Mutating a nanobody against a DUF433 protein from Panagrellus redivivus

The surface this nanobody covers on its target, a DUF433 domain-containing protein from Panagrellus redivivus, is part helix and part loop. The helical part presents acidic side chains followed by an arginine and a tryptophan, while the loops add another arginine and several aliphatic residues. All structures and binding outcomes described here are computed by a model, and none has been measured experimentally.

Target sequence: MSVIYQNAEDERRSRSVVFKNIRELDSDDAEERHLEDYTTVMDIIRWLGITDDIDVSAVKRTPNRAYIMVTLLSLASKDLLLDRKGWLRTEPRLQDVYIEQARSLAVVENLRRRNDRRR

Starting nanobody: EVQLVESGGGLVQAGDSLRLSCTASGRTDEIRYTAWFRQAPGKEREFVSVIKLSTGSTDYADSVRGRFSISADSAKNTVYLQMNSLKPEDTAVYYCAVNVFSLLRNTRSESSYDHWGQGTQVTVSS

Co-folded model of the target and the binder:
């Protein structure tokens, strides 16, 4: 039984993780900032020992600039990356970096509605 | 793997100049920062200088600022330390070291570097 997604963005989010606590490069050049984010993500994947086992299709910092969304080509790639994320705690230079699966748009919208009703 | 070989050390007189070289081989495309450290007899190893290879940005220990200059030649996979106005206090074994993460918390700390050379002796006589 295949999973049916409501739209292409939810499908992409289902294959995505977010990297947290990676400081954005202080540069006016958007291409330079993007390259630094990409390089950092790929360095972490290499340190986790899985460069050849997963395929990254996109790396994009979120609009609020707080997280880097990393989209994998497959759910298997995402699952392997999430399985290895605990290793980050063993490296002092990476111990503050977190990897979490991306939330669906429906979950994001529900959280926004909950926050709005606090008035 | 990354391998590092330092060269250019020797015996010189105070006021002289020397240029040290750190040549990398292996998976050199992984190198993000290259630094020099030094260790004088009976002392702890101390930071000298660092260069971020992607931007050319540099930093120096206060004791060498203005006298030493770090530079890179990417075509040769080599980082240089130009040491001018040498003093007897600069006498030490000089080590190069590299980091392979662009996410680096403290460029002056030994613990931030993944691979180290064997060192080259610099001796400055008065």
């Amino acid at each position: 039984m295949s999973v049916i997604y409501q739209n292409a963005e939810d499908e992409r989010r289902s294959r995505s993780v977010v990297f947290k606590n990676i400081r954005e490069l202080d540069s006016d050049d958007a291409e330079e900032r993007h390259l630094e984010d990409y390089t950092t993500v790929m360095d972490i994947i290499r340190w986790l020992g899985i460069t050849d086992d997963i395929d990254v299709s996109a790396v994009k910092r979120t609009p609020n600039r707080a997280y880097i969304m990393v989209t994998l080509l497959s759910l298997a790639s995402k699952d392997l990356l999430l399985d290895r994320k605990g290793w980050l705690r063993t490296e002092p230079r990476l111990q503050d970096v977190y990897i979490e699966q991306a939330r669906s748009l429906a979950v994001v919208e529900n959280l926004r509605r909950r926050n709005d009703r606090r008035r | 793997e990354v391998q590092l070989v330092e060269s250019g050390g020797g015996l010189v007189q105070a006021g002289d100049s020397l240029r040290l070289s750190c040549t990398a081989s292996g998976r050199t495309d992984e190198i993000r920062y290259t630094a020099w450290f030094r260790q004088a007899p009976g002392k702890e190893r101390e930071f000298v200088s660092v260069i971020k290879l992607s931007t050319g940005s540099t930093d120096y220990a206060d004791s060498v600022r203005g006298r030493f200059s770090i530079s890179a030649d990417s075509a040769k996979n080599t980082v240089y330390l130009q040491m001018n106005s040498l003093k007897p206090e600069d006498t030490a074994v000089y080590y190069c070291a590299v980091n392979v993460f662009s996410l680096l918390r403290n460029t002056r700390s030994e613990s931030s570097y993944d691979h180290w050379g064997q060192g080259t002796q610099v001796t400055v006589s008065s």

Residues are numbered sequentially along each chain, without an antibody numbering scheme. In the starting complex, the binder's Glu30 and Arg32 in CDR1 form salt bridges with target Arg46 and Asp43, respectively, and Lys52 in CDR2 pairs with target Glu36. From CDR3, Phe101 lies against a patch that includes target Trp47 and Leu94, and Asp114 pairs with target Arg93. Each step mutates the template, meaning the best design so far.

1. F101I and S112D, both in CDR3, are together predicted to be beneficial. The binder's Phe101 touches target Asp43, Trp47, Arg93 and Leu94, whereas the smaller Ile101 keeps to the hydrophobic members of that group, Trp47 and Leu94. Asp112 retains the backbone hydrogen bond that serine makes to target Arg93 and also rests against that residue. A better hydrophobic fit or extra negative charge beside the arginine could explain the gain, but the step does not separate them. Both mutations enter the template.

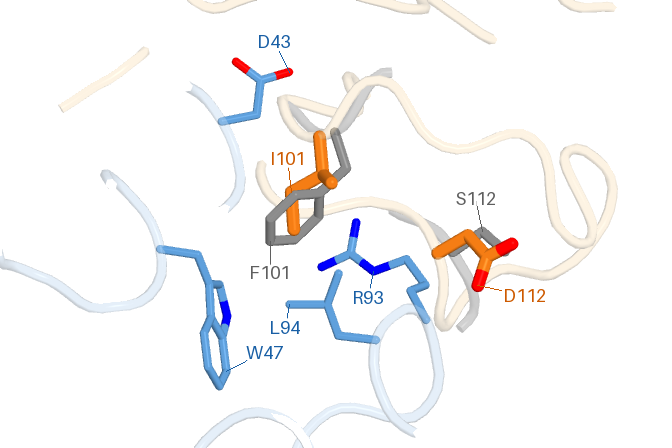
F101I and S112D, with old side chains in gray, new ones in orange, and target Asp43, Trp47, Arg93 and Leu94 in blue. Throughout, dashed lines are the polar contacts of just the one model drawn; some don't hold up in repeat predictions, and the text doesn't count them.

2. L104P makes the nanobody far less likely to bind, by the model. Leu104 in CDR3 has no consistent contact with the target, yet the variant cannot be placed reliably, so lost side-chain contacts do not explain the result. Proline restricts the backbone and removes its amide hydrogen, which may disfavor the loop shape used in this pose. The template keeps Leu104.

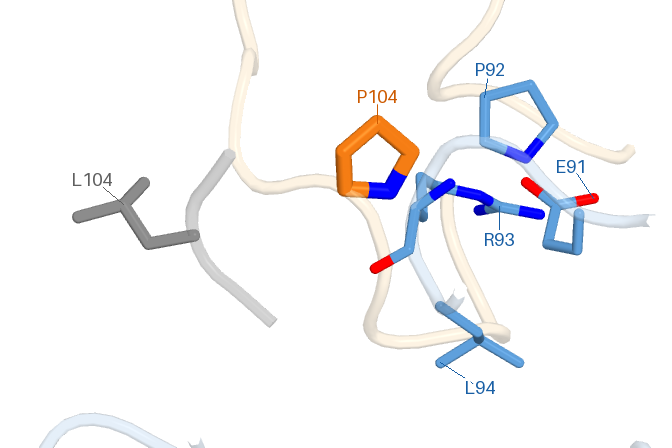
L104P laid onto the earlier design's pose, near target Glu91, Pro92, Arg93 and Leu94.

3. The pair I101T and D112K is predicted to be severely damaging. In the template, Ile101 sits against target Trp47 and Leu94, and Asp112 against target Arg93; with the mutations, the model finds no dependable arrangement. Threonine offers less nonpolar surface, and lysine would bring a positive charge up to an arginine. Either could be responsible, and neither is kept.

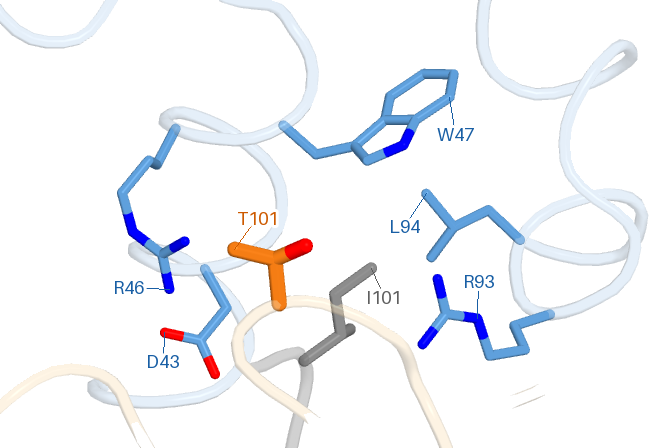
I101T superimposed on the earlier design's pose, with target Asp43, Arg46, Trp47, Arg93 and Leu94.

4. With E30K and K52Y, the design is far inferior by the score. The mutations remove the salt bridges from binder Glu30 to target Arg46 and from binder Lys52 to target Glu36, and the docking becomes uncertain. Lys30 would face a like charge, while neutral Tyr52 cannot form an ion pair. Poorer charge matching is a plausible cause, though the share of each mutation is unknown. The template is unchanged.

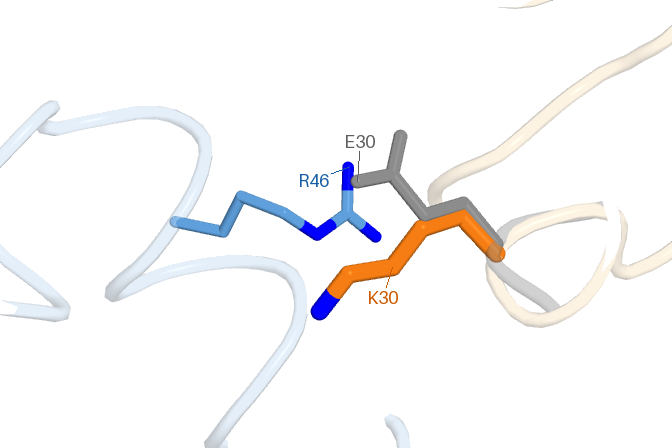
E30K placed on the earlier design's pose, beside target Arg46.

5. S102P with R105S is predicted to be deleterious. The template's Ser102 hydrogen bonds to target Glu36 and has backbone hydrogen bonds with Thr40 and Asp43. Pro102 trades these for packing against target Asp43, Ile44, Trp47 and Leu94. Binder Arg105 leans on target Arg93 and bonds to its backbone, whereas Ser105 finds no lasting partner. The nanobody also shifts: its Ile101 reaches target Glu91, but its Glu30 leaves Arg46 and its Arg32 leaves Thr39. The new packing apparently fails to repay the lost polar interactions, and the variant is set aside.

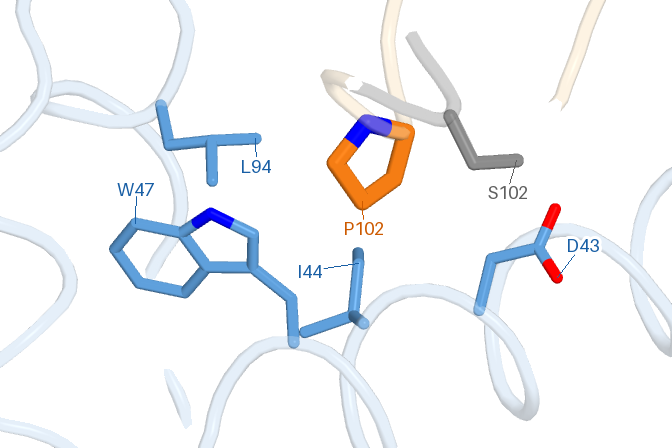
S102P with the old binder laid onto the new pose, among target Asp43, Ile44, Trp47 and Leu94.

6. D114L alone is predicted to be highly damaging. Asp114 in CDR3 forms a salt bridge with target Arg93, and with leucine there the model no longer settles on a complex. Leucine branches much as aspartate does but has no charge, which suggests that the carboxylate is what matters. Because the mutation comes alone, the loss can be assigned to this position. Asp114 stays.

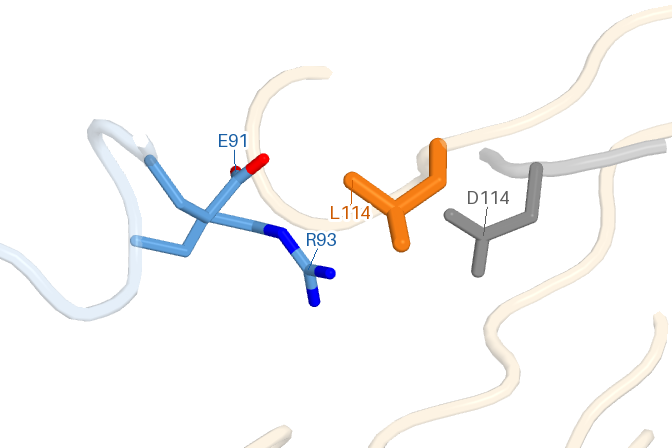
D114L near target Glu91 and Arg93.

7. N99S and V100L give a design that is superior by the score. Binder Asn99 only grazes target Arg93, while the shorter Ser99 hydrogen bonds to it. Leu100 preserves valine's backbone hydrogen bond to target Arg46, and elsewhere the binder's Arg32 gains packing against target Asp43. The serine hydroxyl may be better placed to meet the arginine than the amide is, although leucine could contribute too. Both mutations are carried forward.

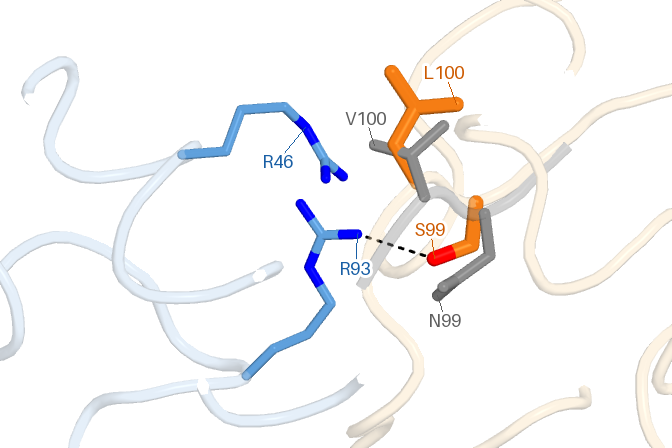
N99S and V100L with target Arg46 and Arg93.

8. Combining S102H with L104P leaves the nanobody less likely to bind, by the model. His102 keeps a backbone hydrogen bond to target Asp43 but loses serine's other bonds to Thr40 and Asp43, instead bonding to Glu36 and lying along Glu36, Thr39, Thr40 and Asp43. Where Leu104 merely brushes target Arg93, Pro104 meets Ile22, Leu94 and Val97 and makes a main-chain hydrogen bond with Arg23. Proline at 104 can therefore be accommodated in this setting, but in a shifted pose. Binder Thr55 gains target Leu35 and Thr39, binder Arg32 exchanges packing on Thr39 for Arg46, and binder Glu30 loses its hold on Arg46. As in step 5, added packing seems not to offset what is given up, and the template stands.

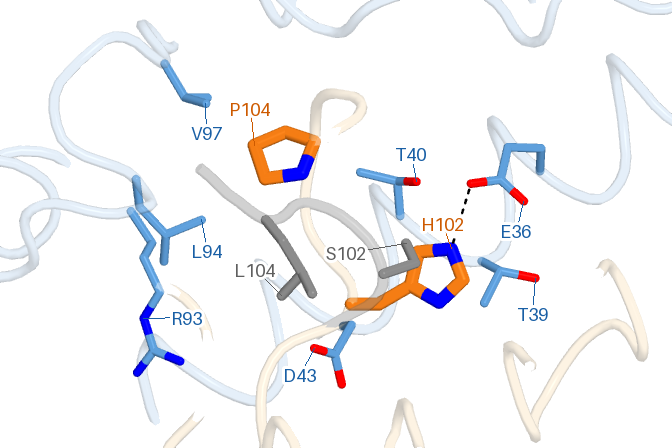
S102H and L104P with target Glu36, Thr39, Thr40, Asp43, Arg93, Leu94 and Val97.

9. D112G and D114N are predicted to be strongly deleterious. Both of these binder aspartates engage target Arg93, and without them no trustworthy pose emerges. Asparagine keeps roughly the shape of Asp114 but cannot form its salt bridge, while glycine removes the side chain at 112 and may loosen the loop. The result fits step 6 in suggesting that Arg93 needs an acidic partner. Both aspartates remain.

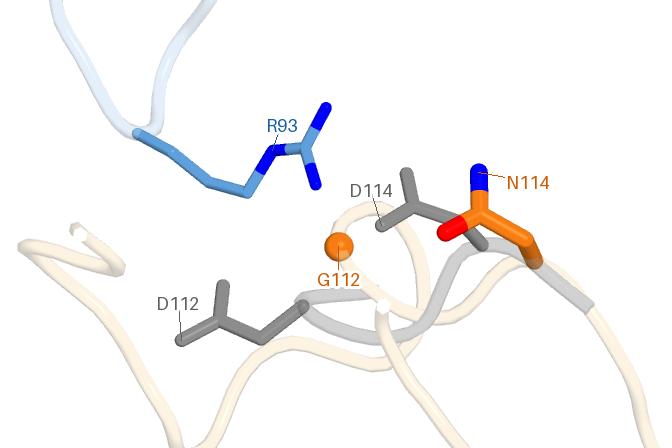
D112G and D114N around target Arg93.

10. A variant carrying E30W and S102R is greatly inferior by the score. The template pairs Glu30 with target Arg46 and bonds Ser102 to target Thr40 and Asp43, but the variant's position on the target is unresolved. Arginine might seem suited to an acidic helix, yet it may be too long for a site so close to the surface. Tryptophan meanwhile adds bulk and removes a salt bridge, so the cause is ambiguous. Neither is adopted.

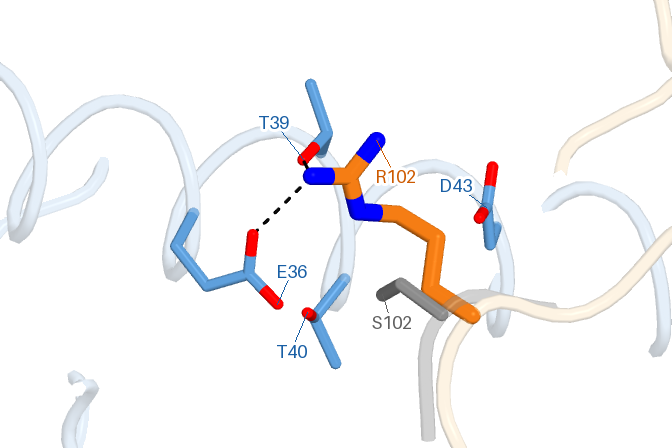
S102R beside target Glu36, Thr39, Thr40 and Asp43.

11. S54Q, in CDR2, is predicted to be very damaging. Ser54 makes only glancing contact with target Glu36, whereas Gln54 rests on Thr39 and hydrogen bonds to Asp43. These contacts look favorable and do not explain the outcome, a reminder that a new hydrogen bond need not improve the complex as a whole. The template retains Ser54.

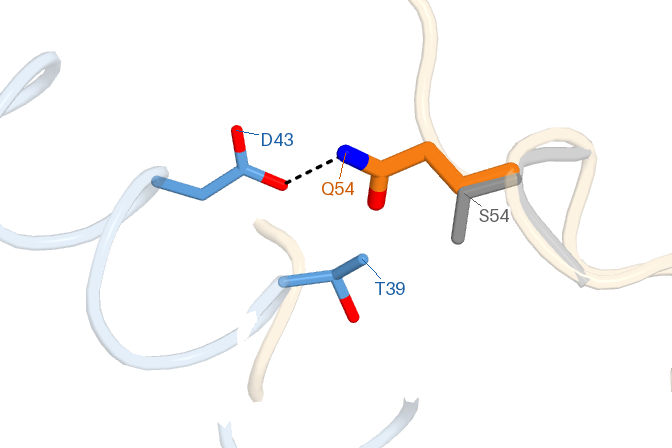
S54Q with the old binder overlaid on the new pose, next to target Thr39 and Asp43.

12. E30Y together with L103Y is predicted to be about neutral. Tyr30 still lies against target Arg46, though without the salt bridge. Tyr103 settles against target Ile22 and Val97, where leucine only skims Thr40, Arg93, Leu94 and Val97. Nearby, binder Ile101 gains contact with target Asp43, binder Leu104 gains a backbone hydrogen bond to Arg23, and binder Ser102 moves a hydrogen bond from Asp43 to Glu36. The charge at position 30 thus appears dispensable here, perhaps because other gains balance its loss. With no clear advantage, the template stays as it is.

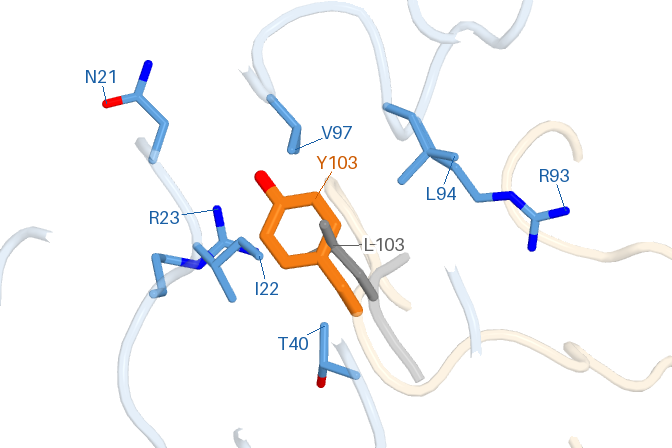
L103Y among target residues including Ile22, Arg23, Thr40, Leu94 and Val97.

13. By the model, R32Y and K52N make binding much less likely. Binder Arg32 lies across target Thr39 and Asp43 and pairs with the latter, while binder Lys52 pairs with Glu36. The variant has no well-defined placement. Although tyrosine would relieve the like-charge approach of Arg32 to target Arg46, losing both positive charges facing the acidic helix probably costs more. The mutations are dropped.

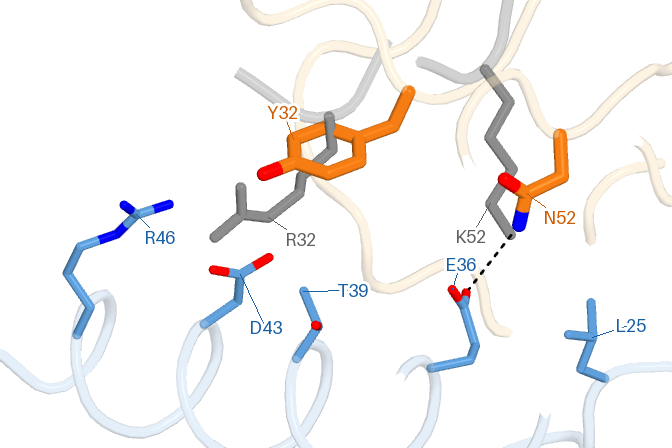
R32Y and K52N with target Leu25, Glu36, Thr39, Asp43 and Arg46.

14. L103I is predicted to be advantageous. Binder Leu103 has only marginal contact with target Thr40, Arg93, Leu94 and Val97, whereas Ile103 packs against Thr40 and Leu94, spanning helix and loop. The two side chains have the same size and similar hydrophobicity, so the gain probably comes from shape, with isoleucine branching closer to the backbone. Ile103 joins the template.

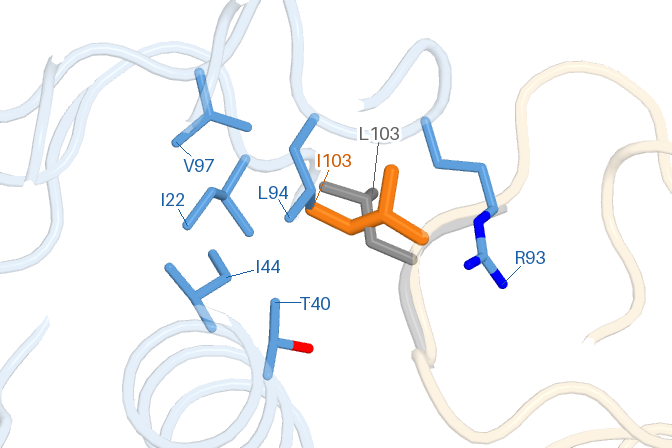
L103I with target Ile22, Thr40, Ile44, Arg93, Leu94 and Val97.

15. I101D and R105P yield a design far inferior by the score. In the template, Ile101 contacts target Trp47, Arg93 and Leu94, and Arg105 rests on target Pro92. The model cannot dock the variant with any certainty. Burying an aspartate against a largely hydrophobic patch is likely to be costly, even near an arginine, and proline may distort CDR3. Neither mutation is retained.

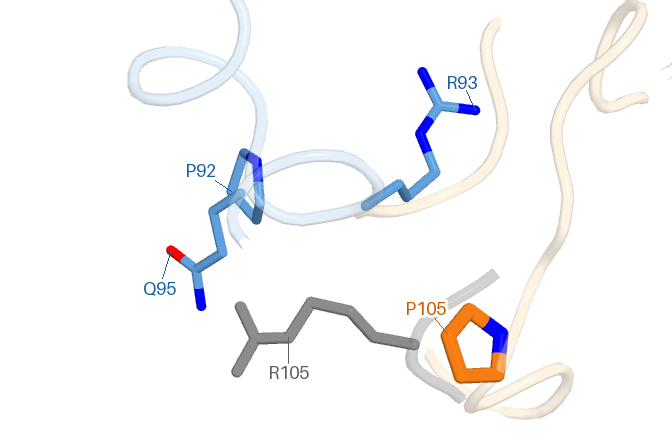
R105P laid onto the earlier design's pose, by target Pro92, Arg93 and Gln95.

16. S99Q is predicted to be sharply deleterious. Binder Ser99 hydrogen bonds to target Arg93, and with glutamine no convincing complex forms in the model. Glutamine can also hydrogen bond, so its length is the more likely problem. That reading fits the series at this position: serine makes the bond, asparagine is accommodated but hardly engages, and glutamine may not fit. Ser99 stays.

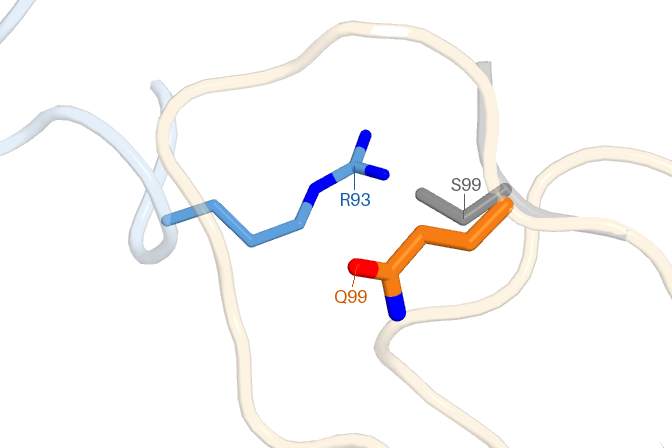
S99Q superimposed on the earlier design's pose, beside target Arg93.

The best design overall is the template from step 14, which is far superior to the starting nanobody by the score and has a confidently predicted interface. It carries N99S, V100L, F101I, L103I and S112D, all in CDR3.

Final nanobody: EVQLVESGGGLVQAGDSLRLSCTASGRTDEIRYTAWFRQAPGKEREFVSVIKLSTGSTDYADSVRGRFSISADSAKNTVYLQMNSLKPEDTAVYYCAVSLISILRNTRSESDYDHWGQGTQVTVSS

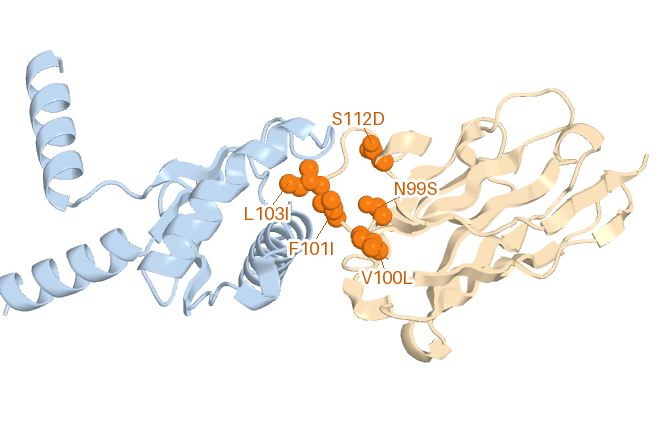
The whole final complex, with the target in pale blue, the binder in pale orange, and side chains that differ from the start as orange spheres.

The predictions favor a binder that surrounds target Arg93 with acidic and small polar residues: Asp114 for the salt bridge, Ser99 for a hydrogen bond, and Asp112 alongside. Single mutations support the first two, while Asp112 is tested only in combination. Next to this site, they favor branched hydrophobic side chains, with binder Ile101 against target Trp47 and Leu94, and binder Ile103 against Thr40 and Leu94.

Along the target helix, the favored pattern is complementary charge, with binder Lys52 facing Glu36, Arg32 facing Asp43 and Glu30 facing Arg46, although Tyr30 is tolerated in company with Tyr103. Small serines at binder positions 54 and 102 add hydrogen bonds to the same helix. The variants to avoid, by the model, are those that strip or reverse several of these charges, remove the acid at 114, put glutamine at 54 or 99, or include a polar residue at 101, a bulky one at 102, or proline at 102, 104 or 105.